A methionine sits at the very start of a helix on ClpS, the bacterial ATP-dependent Clp protease adapter protein, and that is where our site begins. From there the surface runs across a mixture of greasy side chains, small polar ones and histidines. Our binder was a miniprotein of 76 residues.

The target sequence: MPATPPTPADPRHDAQVAVEDRTRAERPRRWKVVLHNDDYTTMAFVVHVLVTHFDKSPAEATHVMLQVHHKGSGVAGVYPRDVAETKVADVTAEARANEMPLKVTAEAE

The starting binder: DEEEEFDWEEHSEELRELAAYMLALMTGEDAEEIQEALSEEGWEEFIEFLQRLMQGKESNEEAEEYLREKLEELLQ

Here is the predicted structure of the unmutated complex.
């Protein structure tokens, strides 16, 4: 008998319900990484971040940067939660190292 | 007299740095060399590109192709 039970692969009805909830709730949920406008973070820094951390092309990065400036915020990308949180931490650390007050959040989609 | 648009003059130095950075990414050239070479015409083309993006008249891919063509012509 297998001594290692799979993650909630239990009998029929209970396992199916639990697996569906856990699978759908715990599988890669999408989280938006959102950049927020402020009066001090430079446009070049925002574009740099979008290109280097979020794989945007120059035009896409500029478009998102302008949305941040014009609308107050803009979505840099959508990722599973752990990746989005890592992106937030990495970008925030780089911003602080460059004395930019850029606010970055991870928000459930 | 509509709600107006991004103030290009207020941000002109910052936008010139942005243009040079973007061109460096698109061409593989050194951003400082591009910044020194960027003419007033190149600057004006970059502003027009930003205006097109904000107006939403073109897809991002179309805008990027336009910008690359115009600025590469100016850098030759």
């Amino acid at each position: 008998m297998p001594a290692t039970p799979p993650t909630p692969a239990d009998p029929r009805h209970d396992a199916q319900v639990a697996v569906e909830d856990r699978t759908r709730a715990e599988r890669p949920r999408r989280w938006k990484v959102v950049l927020h406008n402020d009066d001090y973070t430079t446009m070049a820094f925002v574009v740099h971040v979008l290109v280097t951390h979020f794989d945007k092309s120059p035009a896409e990065a500029t478009h998102v940067m302008l949305q941040v400036h014009h609308k107050g915020s803009g979505v840099a990308g959508v990722y599973p939660r752990d990746v989005a949180e890592t992106k937030v931490a990495d970008v925030t650390a780089e911003a602080r190292a460059n004395e930019m007050p850029l606010k970055v959040t991870a928000e459930a989609e | 007299d509509e709600e107006e648009e991004f103030d290009w003059e207020e941000h002109s130095e910052e936008l010139r740095e942005l243009a040079a950075y973007m061109l460096a990414l698109m061409t593989g050239e050194d951003a400082e060399e591009i910044q020194e070479a960027l003419s007033e015409e190149g600057w004006e083309e970059f502003i027009e590109f930003l205006q097109r993006l904000m107006q939403g008249k073109e897809s991002n891919e179309e805008a990027e192709e336009y910008l690359r063509e115009k600025l590469e012509e100016l850098l030759q």

Every structure and effect here was computed, by comparing predicted interfaces, and none was measured. At the outset, the model could not place the binder on ClpS with any confidence.

The first design made the replacement L53E in the binder's third helix, and predicted binding was reduced. A greasy side chain had become a charged one, but with neither version reliably placed, there were no contacts to explain why.

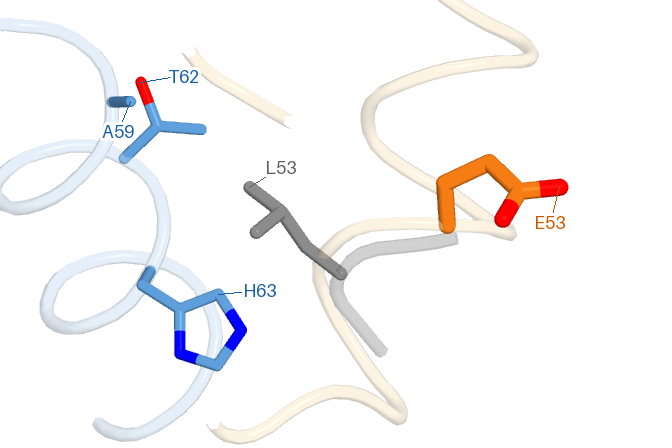
L53E near target A59, T62 and H63, with the old side chain gray, the new one orange and the target's residues blue. The close-ups each come from a single predicted structure, whose polar contacts are dashed; the description keeps to bonds found in a majority of the models.

Y21K and M22F, together in the first helix, were predicted to destabilize the complex. The placement stayed uncertain, and neither replacement could be singled out.

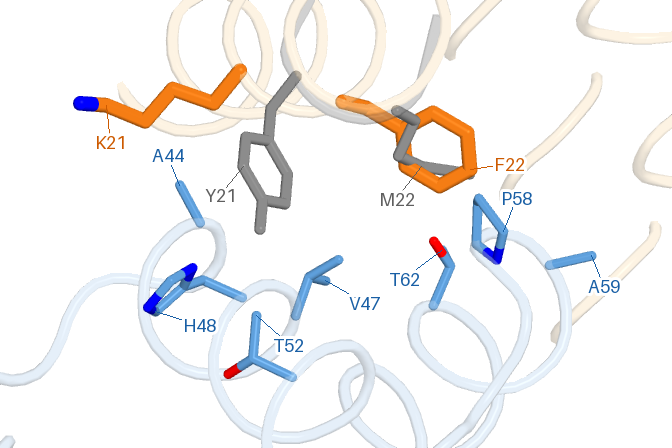
Y21K and M22F, with target residues including V47, H48, P58 and T62.

With F49K, in the third helix, the modelled interaction got weaker. Trading an aromatic ring for a charge may have cost hydrophobic packing, though there was still no trustworthy complex to inspect. The starting sequence remained the running best.

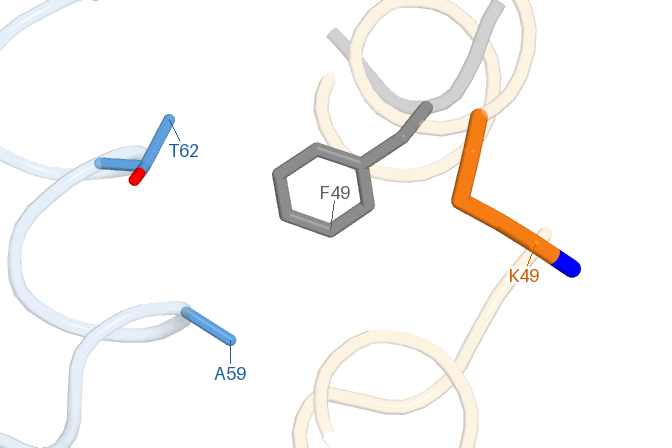
F49K beside target A59 and T62.

N60P, in the fourth helix, was predicted to strengthen binding. Now the binder had a definite position, with the proline resting against target A59, E60 and H63. Proline offers a compact nonpolar ring and restricts the backbone, and either could have helped seat this helix. This design became the running best.

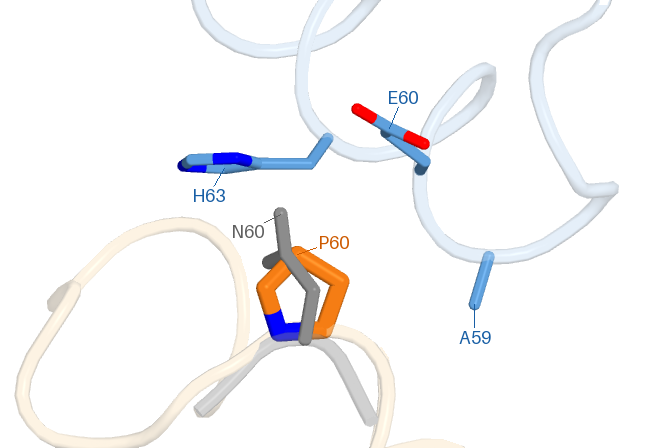
N60P beside target A59, E60 and H63.

E72R, farther along that helix, left predicted binding essentially unchanged. Neither side chain kept in touch with ClpS. Elsewhere, binder F6 met target M43, and binder E64 formed hydrogen bonds to target S57 and the backbone of A59, but these brought no net benefit, and the replacement was dropped.

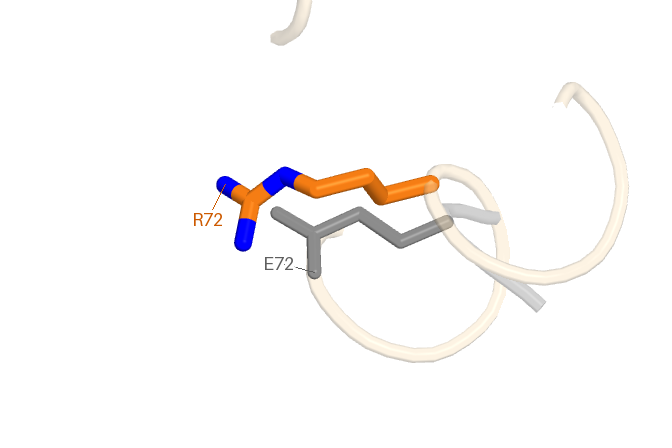
E72R, with the old binder laid onto the new pose and no target residue close enough to draw.

The next design combined W8E, in a loop, with E64F, in the fourth helix, and was predicted to stabilize the complex. Position 8 made no lasting contact either way. At 64, the glutamate had touched target A59, while the phenylalanine covered P58 as well, a nonpolar patch that should suit a ring. Binder L18 also reached target M43, and binder F49 reached T62, although binder P60 lost touch with target E60. The ring was the likelier contributor, but the two replacements came together, and both were kept.

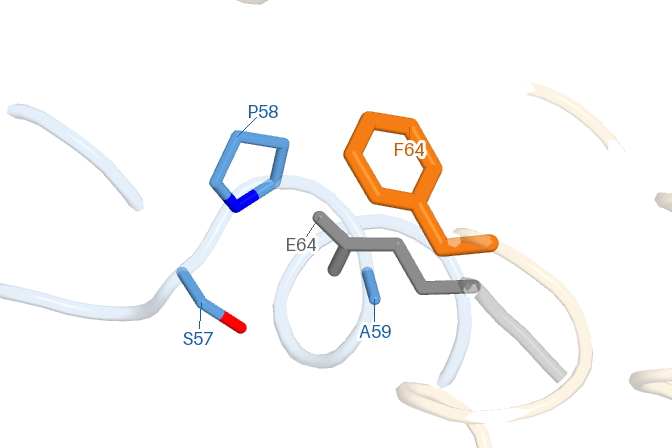
E64F beside target S57, P58 and A59.

Predicted binding stayed about the same with D30S. This loop position had no stable contact with ClpS before or after, and the running best kept its aspartate.

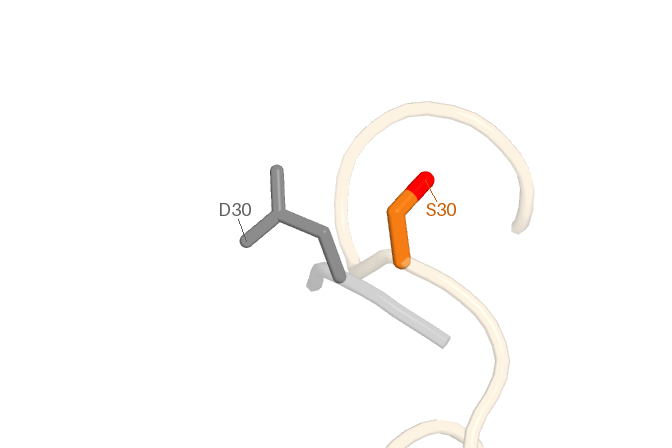
D30S, with no target residue close enough to draw.

Pairing E4S with Y21R was predicted to weaken binding greatly, and the binder lost its reliable placement. Its E4, in a loop, had held no persistent contact. Its Y21, however, had lain against target V47 and H48 and made a hydrogen bond to H48. That made the tyrosine the natural suspect, though this pair could not settle the matter.

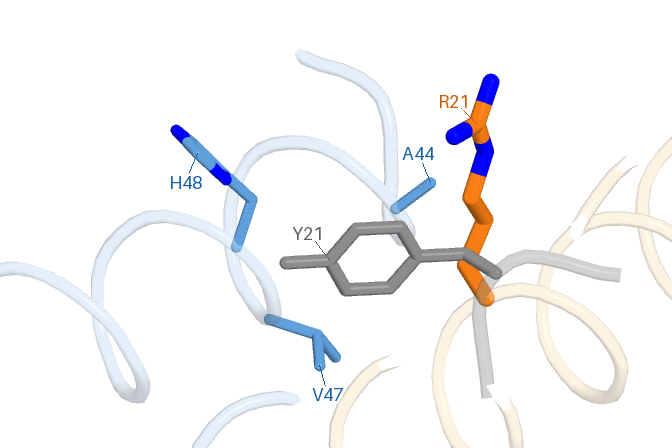
Y21R near target A44, V47 and H48, with the variant laid onto the earlier design's pose.

E14D, in the first helix, improved predicted binding. The glutamate had leaned on target M43 and accepted a hydrogen bond from its backbone. The aspartate did the same and also touched T42. Backbone amides at the start of a helix are good partners for a carboxylate, and the shorter side chain may have fitted there more snugly. It joined the running best.

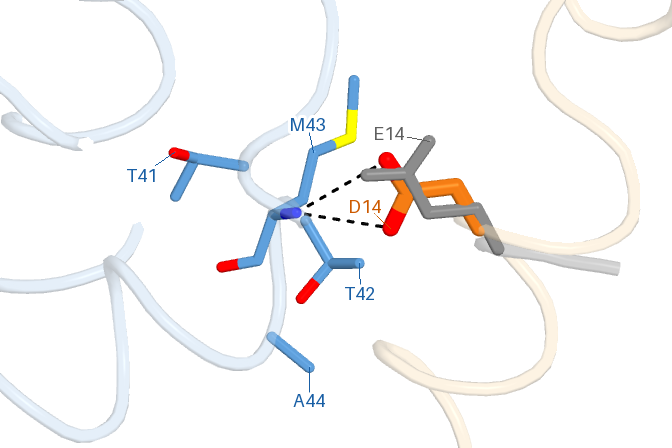
E14D beside target T41, T42, M43 and A44.

When E4S was combined with E61V, the modelled interaction got much weaker, and the binder's position again became uncertain. Binder E61, in the fourth helix, had made a hydrogen bond to target S57, which a valine side chain cannot do. That loss was a plausible cause, but E4S was never tried alone and could not be cleared.

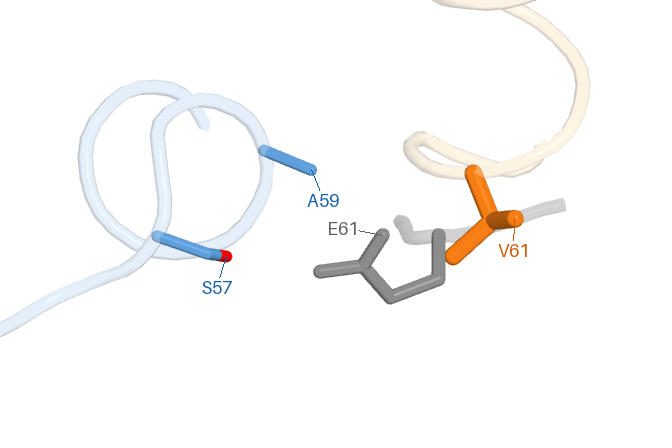
E61V beside target S57 and A59.

Y21R by itself was predicted to destabilize the complex severely. So this replacement needed no help from E4S to unseat the binder. Arginine can form hydrogen bonds, but it is flexible and charged, and presumably could not substitute for a flat ring lying across target V47 and H48.

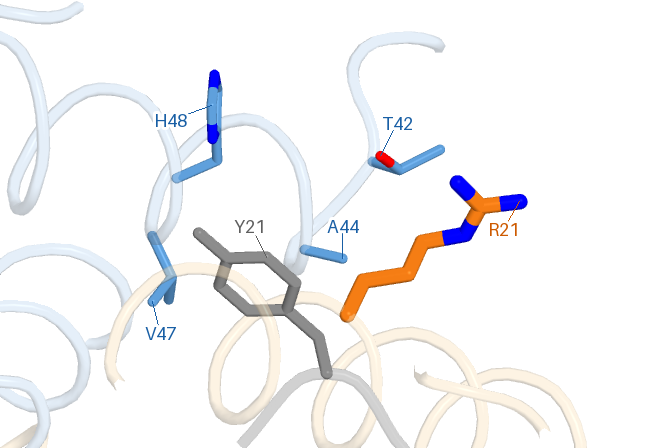
Y21R near target T42, A44, V47 and H48, with the variant laid onto the earlier design's pose.

L53P sharply reduced predicted binding, leaving no dependable arrangement of the two proteins. The leucine had nestled against target T62, H63 and L66. Proline lacks that reach, and within the third helix it probably disturbed the backbone too.

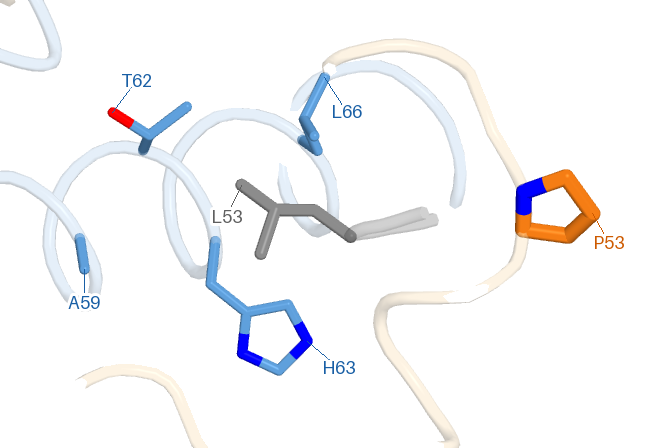
L53P near target A59, T62, H63 and L66, with the variant laid onto the earlier design's pose.

M22I and L71I together were predicted to strengthen binding. In the first helix, the methionine had rested on target P58, whereas the isoleucine only grazed V47 and T62. Position 71, in the fourth helix, had no regular contact in either form. The contacts did not explain the gain, and both replacements were carried forward.

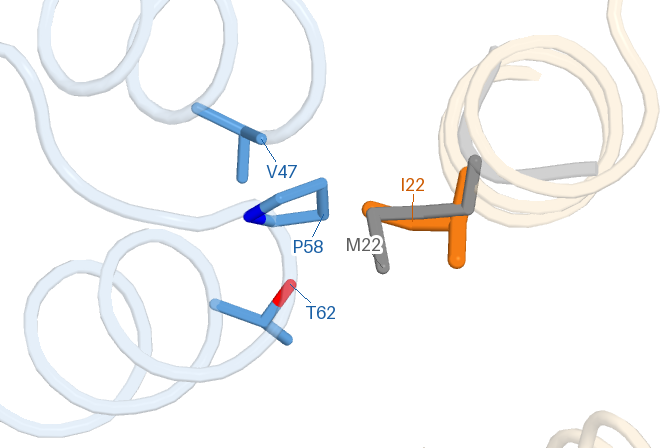
M22I beside target V47, P58 and T62.

The modelled interaction became far weaker with P60V. Yet the valine touched target A59 and H63 just as the proline had, and binder I22 even settled against T62. Since proline had outdone both asparagine and valine, my inference was that its ring shape or backbone restraint mattered more than simply being nonpolar.

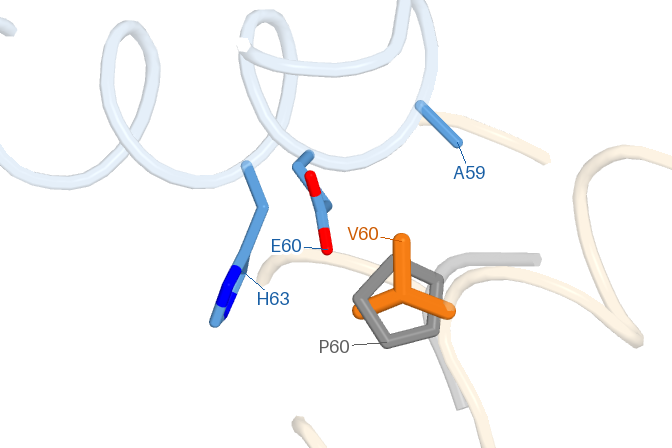
P60V beside target A59, E60 and H63.

Y66V, in the binder's fourth helix, was predicted to stabilize the complex and entered the running best. Neither residue made sustained contact with ClpS, so the interface offered no explanation. The effect may have come from within the binder.

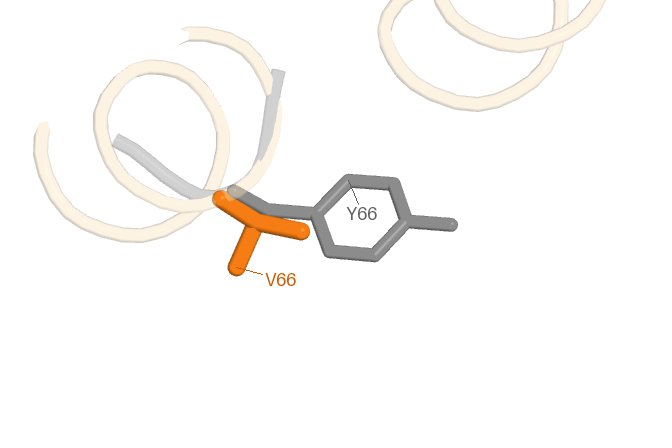
Y66V, with no target residue close enough to draw.

With F64D, predicted binding was greatly reduced. The aspartate still touched target A59 but gave up P58, and the binder shifted. Over on the first helix, binder D14 lost its contact with target T42, and binder L18 lost M43 and M65. This suggested that the ring helped hold the whole binder in position, and it fitted the earlier gain when phenylalanine displaced another acidic residue.

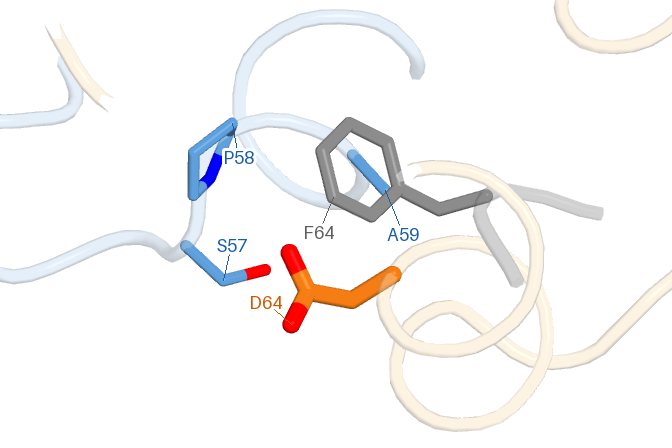
F64D beside target S57, P58 and A59.

D14E with L53Q was predicted to weaken binding substantially. The glutamate preserved the aspartate's contacts, including the backbone hydrogen bond. The glutamine held on to target L66 but let go of T62 and H63. Binder L18 traded target V47 for A44, while binder I22 gained T62 and binder L50 gained L66, without making up the loss. A polar residue at 53 looked costly, but D14E also undid an earlier improvement, so both may have contributed.

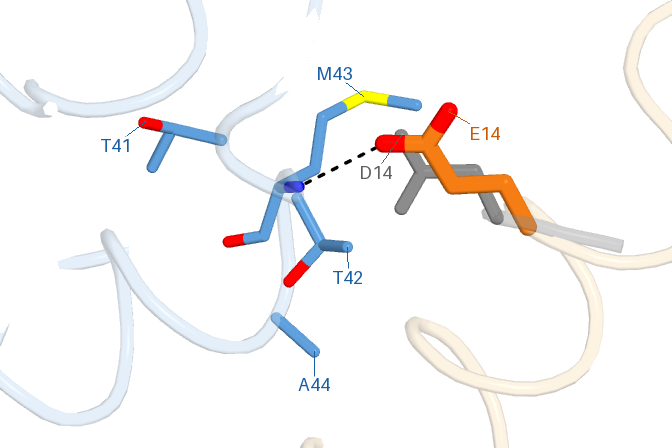
D14E beside target T41, T42, M43 and A44.

The best design overall was therefore the one reached with Y66V, carrying W8E, E14D, M22I, N60P, E64F, Y66V and L71I. Its predicted binding was far better than the starting design's, and its interface was modelled with confidence.

Its sequence: DEEEEFDEEEHSEDLRELAAYILALMTGEDAEEIQEALSEEGWEEFIEFLQRLMQGKESPEEAFEVLREKIEELLQ

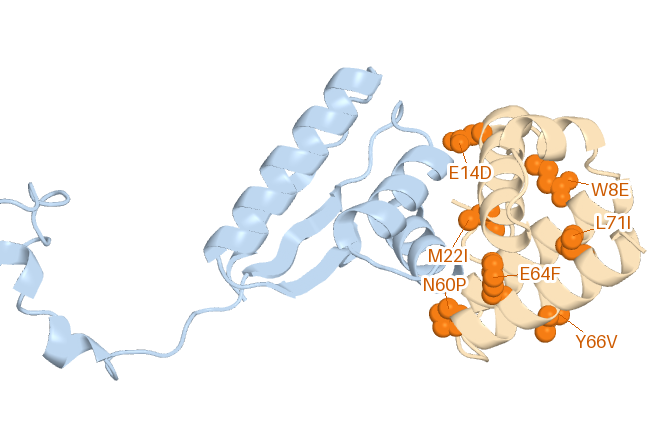
The final complex, with the target pale blue, the binder pale orange and side chains that differ from the start as orange spheres.

So what did this target want? On the binder's first helix, the predictions favored a short acidic residue, D14, at the backbone of target M43, with L15 and L18 against that methionine's side chain. They favored Y21, an aromatic ring able to form a hydrogen bond, at target V47 and H48. On the third helix, they favored hydrophobic side chains, with F49 on target T62 and L53 across T62, H63 and L66. On the fourth, they favored a rigid P60 at target A59 and H63, and a broad nonpolar F64 over P58 and A59. Binder E61's hydrogen bond to target S57 looked worth keeping, though it was never tested alone and placed a negative charge near target E60.

The predictions argued against positive charge at binder positions 21 and 49, acidic residues at 64, valine in place of the proline at 60, and proline or polar residues at 53.